The target was a DUF309 domain-containing protein from Archaea.

Target sequence: MPQPKARELSQDEMNLLEEGLEEFDNGRYWHAHESWEDLWNSLKRRFAPPEEVLLVQGMIQTSALLLHYENKNHRGVTSQWEKLYPKLQDWGVAWGLDIATHLTAIETFAADVNLWSKDPRGHLFPRA

Starting minibinder sequence: SVLGELTPRERRLFHRKVRRLRRRLAAAGQGEAAVQRARRRLEAAFRRVLASETDPARRERRVEDAAAQVNEEVWEALQ

A model of the two together, with the target as the first chain:
């Protein structure tokens, strides 16, 4: 099955993506959420392809999952995983990001909710 | 109100978060009553941090974390 292909972001949209990546990589998941929410709203306003809108929504949900993991919130982690997986599962690379590798890493946190043995701050968003 | 106990930076954060909550709730068709409920929840979260944390640097980070958590919960409820 062919993977979806992301179209080019505007410069302002790319800046929002990169701002969120910096915040994410520094463990400030709430700030990453805000930058990516602005990106998500920009995509919706310009009627971007639905799969790209869902991709950004899924990325936000990975940051929310890691925040819930930090708080040992089993239900929060599980709920976010169930919502984000169908949004991200078919992507390989988008906008210079390795979505497939990111999703695999997030899955390891979702699977660890009985142990809470991992450190989310050790996970950086993979670049392609 | 809790605003008088906040630093200028914390006050700017509070107002920025309220603006984001208002935009988010408006986009979901929610009215001013929902905005006021979310604002009161944010105030309560800030008040709990101020009551429990005395170190200025840790307080600022915990206030940011508390604000982020309220925003996340509101956003999640709308998905």
């Amino acid at each position: 099955m062919p993977q979806p292909k992301a179209r080019e972001l505007s410069q302002d949209e790319m800046n929002l993506l990169e701002e969120g990546l910096e915040e994410f990589d520094n463990g400030r998941y709430w700030h990453a959420h805000e930058s990516w929410e602005d990106l998500w709203n920009s995509l919706k306003r310009r009627f971007a392809p639905p799969e790209e809108v869902l991709l950004v929504q899924g990325m936000i949900q990975t940051s929310a999952l890691l925040l819930h993991y930090e708080n040992k919130n089993h239900r929060g982690v599980t709920s976010q995983w169930e919502k984000l997986y169908p949004k991200l599962q078919d992507w390989g690379v988008a906008w210079g990001l390795d979505i497939a590798t990111h999703l695999t890493a997030i899955e390891t946190f979702a699977a660890d909710v009985n142990l809470w043995s991992k450190d989310p701050r050790g996970h950086l968003f993979p670049r392609a | 109100s809790v605003l008088g106990e906040l630093t200028p930076r914390e006050r700017r954060l509070f107002h920025r978060k309220v603006r984001r909550l208002r935009r988010r709730l408006a986009a979901a068709g929610q009215g001013e009553a929902a905005v006021q409920r979310a604002r009161r929840r944010l105030e309560a979260a800030f008040r709990r941090v101020l009551a429990s944390e005395t170190d200025p640097a840790r307080r600022e980070r915990r206030v940011e974390d508390a604000a982020a958590q309220v925003n996340e919960e509101v956003w999640e409820a709308l998905q």

All structures and effects on binding were predicted in silico, not measured.

Following K17Q+W75F, in the binder's first and third helices, predicted binding to the target was reduced. The mutations removed a positive charge and shrank an aromatic ring, but neither sequence could be placed reliably on the target, so no contact explained the loss. The starting design remained the parent sequence, on which new mutations were made.

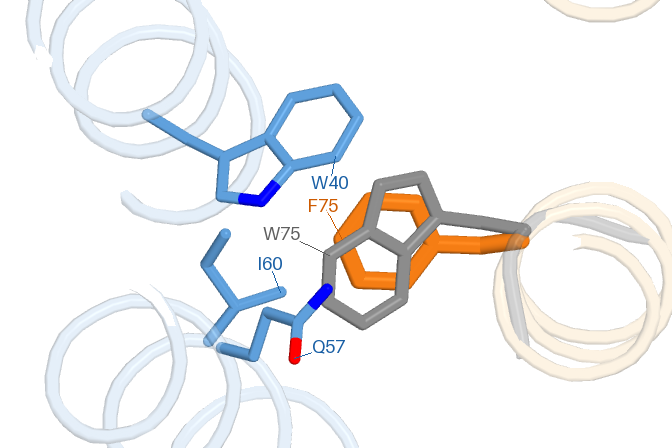
W75F near target W40, Q57 and I60, with the old binder laid onto the new pose (old side chain gray, new orange, target residues blue). Each close-up shows one of several predicted models, with close polar atoms joined by dashes; some don't hold up in repeat predictions, and the text doesn't count them.

Given E76H in helix 3, predicted binding dropped. An acid gave way to a mostly neutral ring, but the binder's placement was still uncertain, leaving the cause unclear.

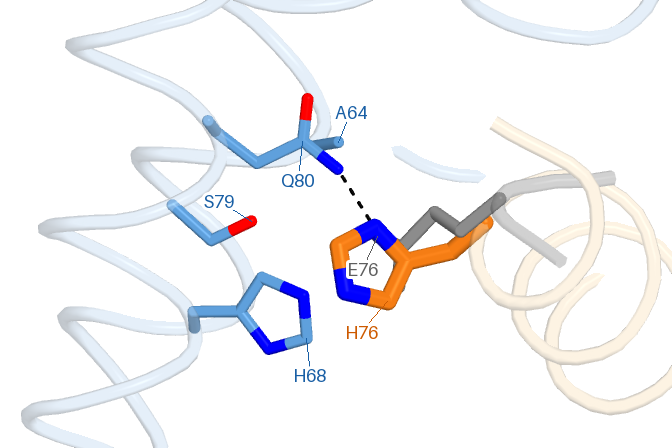
E76H near target A64, H68, S79 and Q80.

Checked in silico, D65Q+E72I in helix 3 looked like an upgrade. The binder now adopted a well-defined pose, with I72 against target W30 and H33, while its Q65 made no lasting contact. A branched hydrocarbon plausibly suited those rings better than a carboxylate, although the two mutations were not tested separately. This design became the parent sequence.

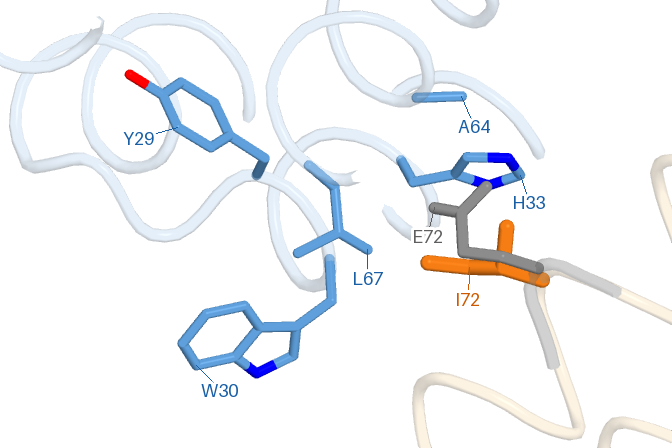
E72I beside target Y29, W30, H33 and L67.

Following A68Y+W75H, modelled binding was reduced. Y68 kept alanine's contact with target W30, reached H31 and hydrogen-bonded to E34. However, binder W75 had nestled among target H33, E37, W40, Q57, I60 and Q61, and the smaller, more polar histidine retained only H33 and W40. Binder Q79 also lost its hydrogen bond to target Q57. These losses probably outweighed the gains.

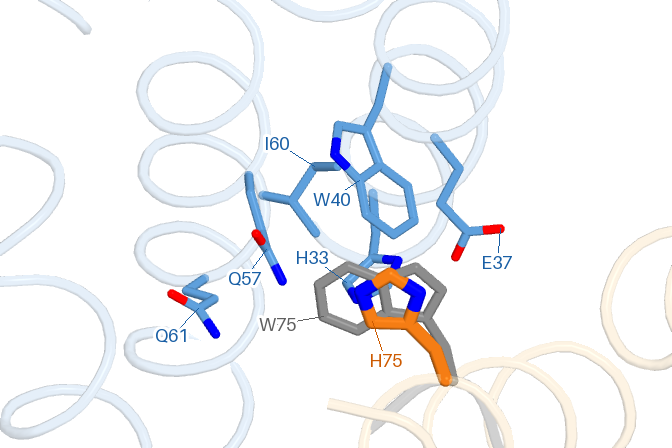
W75H among target H33, E37, W40, Q57, I60 and Q61.

Expected binding, given A68E+W75F, dropped steeply, and the binder no longer had a reliable placement. Glutamate put a charge where alanine had touched target W30, and phenylalanine offered less surface to the site around target W40. Either could have been responsible.

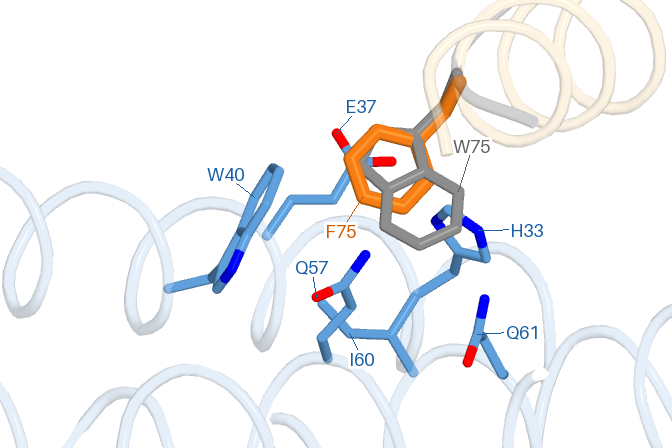
W75F with target H33, W40, I60 and Q61.

Checked in silico, K17E+E76F looked like a major downgrade, with no dependable pose. Binder K17 had formed a salt bridge with target E34, which a glutamate would be expected to repel. Binder E76 had hydrogen-bonded to target H68, something a phenylalanine side chain cannot do.

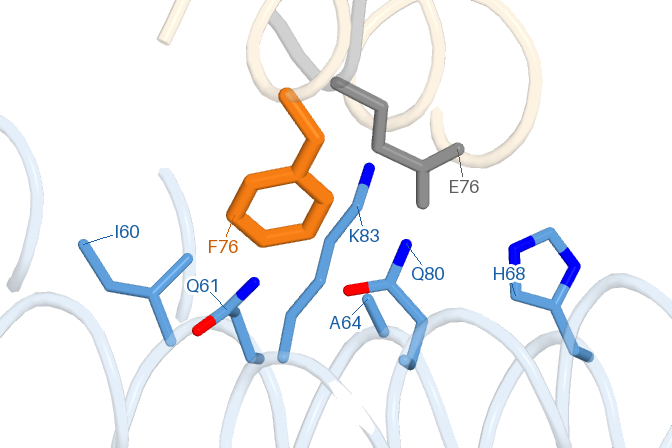
E76F near target Q61, H68, Q80 and K83.

Following R20Y+Q69Y, computed binding was reduced. In helix 3, Y69 turned a glancing contact with target L67, H68 and N71 into closer packing and a hydrogen bond to that asparagine. In helix 1, however, R20 had formed salt bridges with target E34, E37 and D38, whereas Y20 only packed against and hydrogen-bonded to E37. Losing the positive charge opposite this acidic patch likely cost more than the new packing returned.

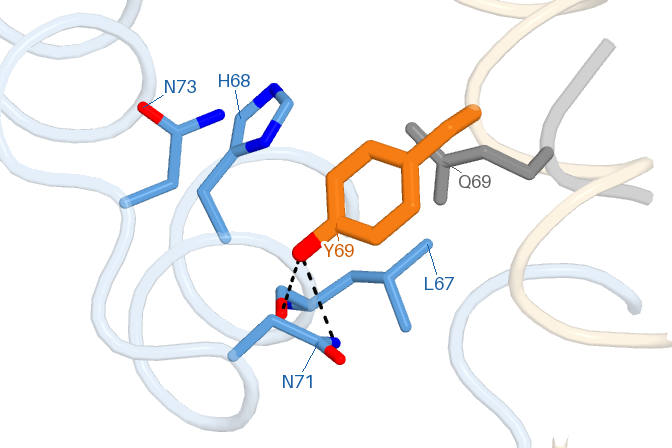
Q69Y beside target L67, H68, N71 and N73.

Given W75F alone, predicted binding fell sharply and the pose became uncertain. This design isolated the importance of the binder's tryptophan. Phenylalanine is also aromatic, but its single ring presumably could not span the site from target H33 and W40 to I60 and Q61.

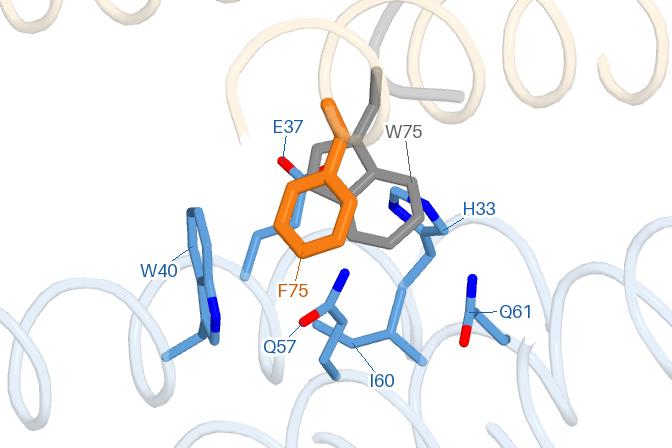
W75F among target H33, E37, W40, Q57, I60 and Q61.

In silico, E64A+I72T looked like a severe downgrade, leaving the binder without a clear placement. Alanine could not keep the hydrogen bond from binder E64 to target H31, and threonine offered target W30 and H33 a smaller, more polar surface than isoleucine. Their shares of the loss could not be separated.

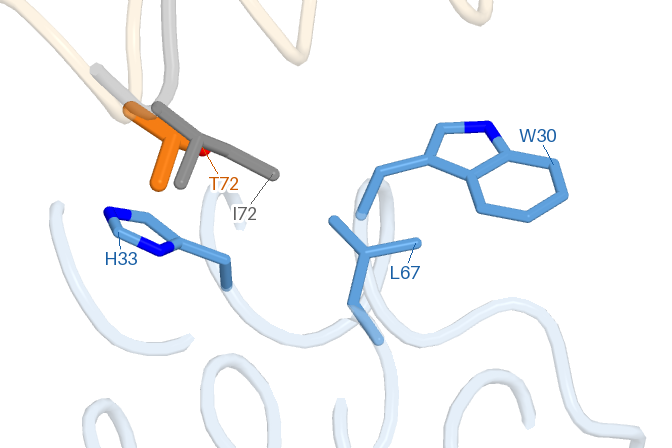
I72T beside target W30, H33 and L67.

Following A33E+W75Y, predicted binding was greatly reduced, and no trustworthy pose emerged. Binder A33, in helix 2, had made no stable contact with the target. The loss of the extensive W75 packing was therefore the likelier cause, as with phenylalanine, though an effect of A33E could not be excluded.

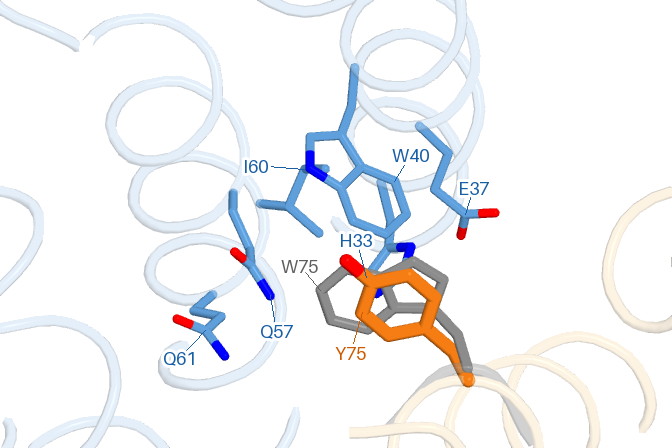
W75Y near target H33, W40, Q57 and I60, with the variant laid onto the earlier design's pose.

Modelled binding, given W75F+E76S, dropped heavily, and the pose was again unresolved. Serine was probably too short to reach target H68 and Q80 as glutamate had, and it did not rescue the tryptophan replacement.

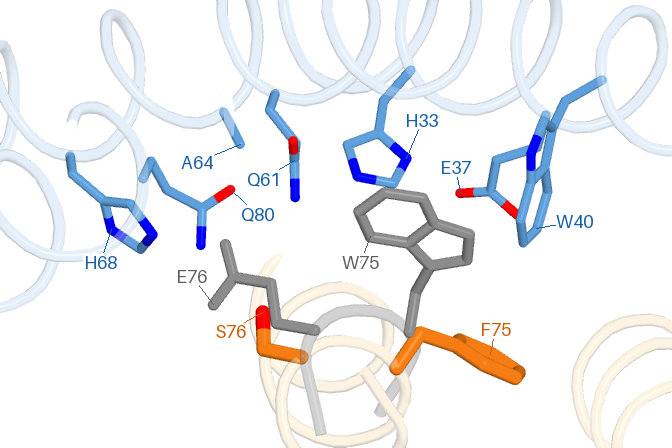
W75F+E76S near target H33, W40, H68 and Q80, with the variant laid onto the earlier design's pose.

Checked in silico, R24N+A68I looked like a major upgrade. In helix 1, N24 traded arginine's salt bridge with target E37 for hydrogen bonds to E37 and N41 and packing against W40. In helix 3, I68 met target W30 with a larger hydrophobic side chain than alanine.

Elsewhere, binder A27 reached target W40 and binder N71 hydrogen-bonded to target E37, while binder I72 left target W30 and the hydrogen bonds to target H31 and H68 disappeared. A closer overall fit may explain the gain, which belonged to the pair of mutations. Both joined D65Q+E72I in the parent sequence.

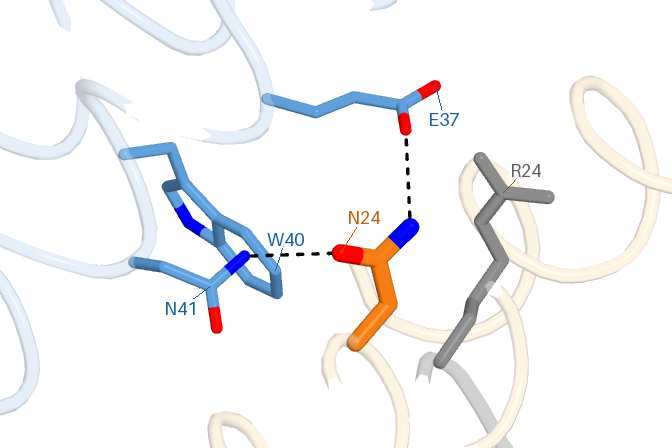
R24N beside target E37, W40 and N41.

Following N24R+I72M, predicted binding was essentially unaltered. Arginine recovered the salt bridge with target E37 but gave up asparagine's contacts with W40 and N41. The flexible methionine lay against target W30, L67 and H68 instead of H33. Gains and losses appeared to cancel, and the parent sequence was kept.

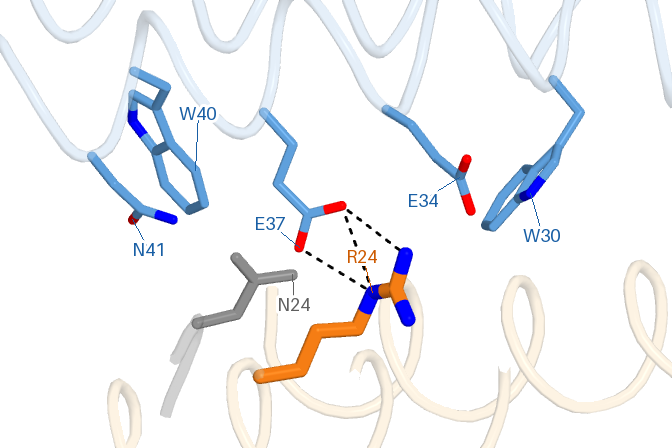
N24R near target W30, E37, W40 and N41.

Given I68A+I72F, computed binding dropped sharply. A68 still touched target W30, though with less surface to offer, while F72 left target H33 for I60, Q61, A64 and Q80. Reaching more residues did not mean a better fit: the smaller alanine, the bulky ring or both may have been at fault.

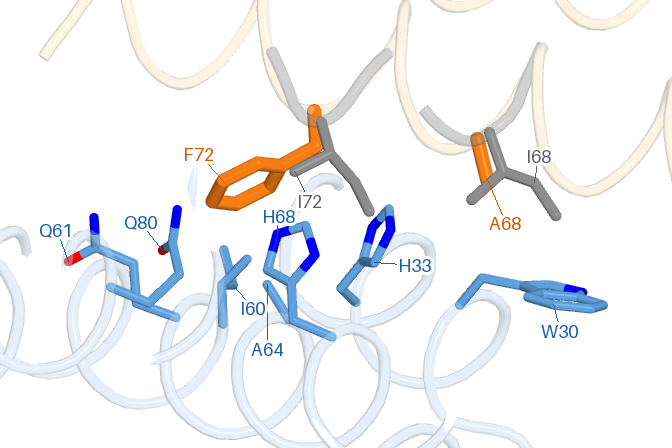
I68A+I72F near target W30, H33, I60, Q61 and Q80.

Evaluated in silico, R20G+L78F looked like a large downgrade. Glycine erased the salt bridges to target E34, E37 and D38 and may also have loosened helix 1. Binder L78 had only grazed target W40, and F78 found no steady partner. The pose shifted, separating binder A27 from target W40 and binder W75 from target H33, consistent with R20 helping to hold the binder in place.

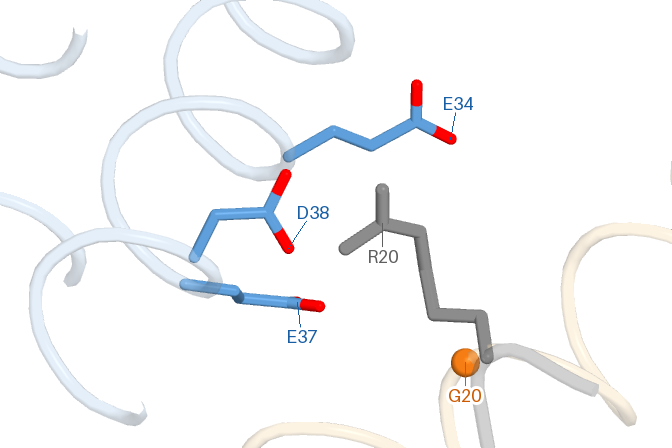
R20G opposite target E34, E37 and D38.

Following E76D, predicted binding was enhanced. In the parent sequence, E76 by then hydrogen-bonded to target Q61 and formed a salt bridge with K83. Aspartate kept the salt bridge and hydrogen-bonded to target Q80 instead. The shorter acid may have presented the same charge with better geometry and less flexibility to lose. This design became the parent sequence.

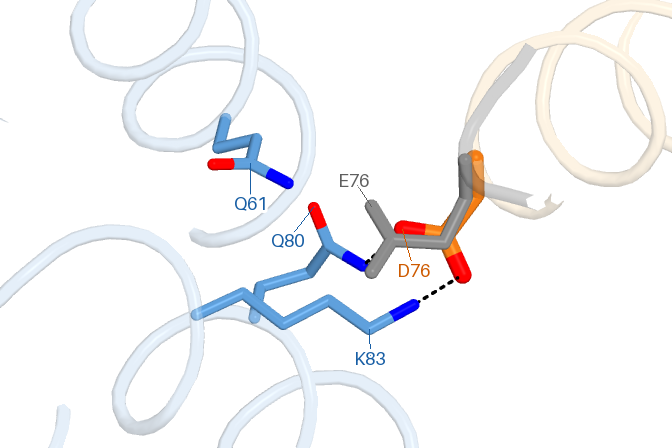
E76D beside target Q61, Q80 and K83.

Expected binding, given Q79L at the binder's C-terminus, dropped. Leucine lay against target W40 and Q57 but could not keep glutamine's hydrogen bond to Q57. Binder W75 also lost contact with target Q57 and Q61, and binder I72 with target H33, suggesting that the polar end residue had helped seat helix 3. The mutation was not kept.

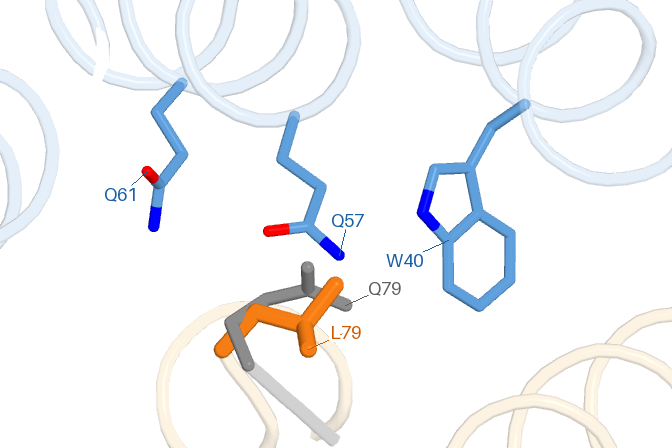
Q79L beside target W40, Q57 and Q61.

The best design carried R24N+D65Q+A68I+E72I+E76D. It had a confidently modelled interface and was predicted to bind far better than the starting sequence.

Final sequence: SVLGELTPRERRLFHRKVRRLRRNLAAAGQGEAAVQRARRRLEAAFRRVLASETDPARRERRVEQAAIQVNIEVWDALQ

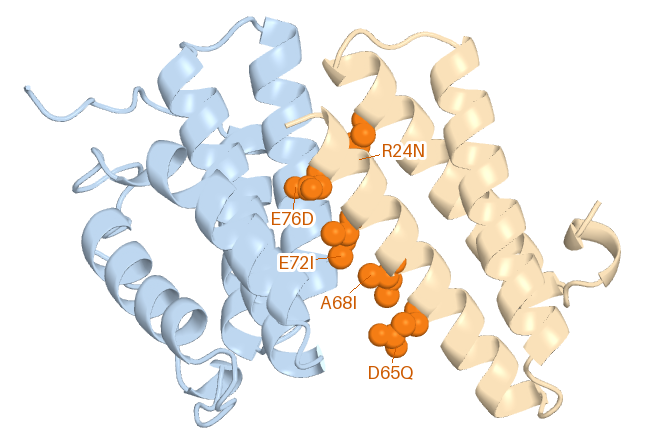
The final complex, with the target pale blue, the binder pale orange and side chains that differ from the start as orange spheres.

Overall, the predictions favored a binder that engaged this target through helices 1 and 3. On helix 3, the clearest preference was tryptophan at position 75, filling the site lined by target H33, E37, W40, Q57, I60 and Q61. Around it, they favored aliphatic side chains such as isoleucine at 68 and 72 against target W30 and H33, a short acid at 76 facing target Q80 and K83, and a terminal glutamine hydrogen-bonding to target Q57.

On helix 1, the favored design set positive K17 and R20 against the target's acidic patch of E34, E37 and D38. Binder N24 and N71 added hydrogen bonds to target E37, and the small binder A27 lay against target W40. Support for positions other than 75, 76 and 79 came from paired mutations or contacts alone and was less certain. The predictions argued against smaller rings at 75 and leucine at 79 and, more tentatively, against losing the positive charges at 17 and 20, placing an acid at 68, or putting threonine or a bulky aromatic at 72.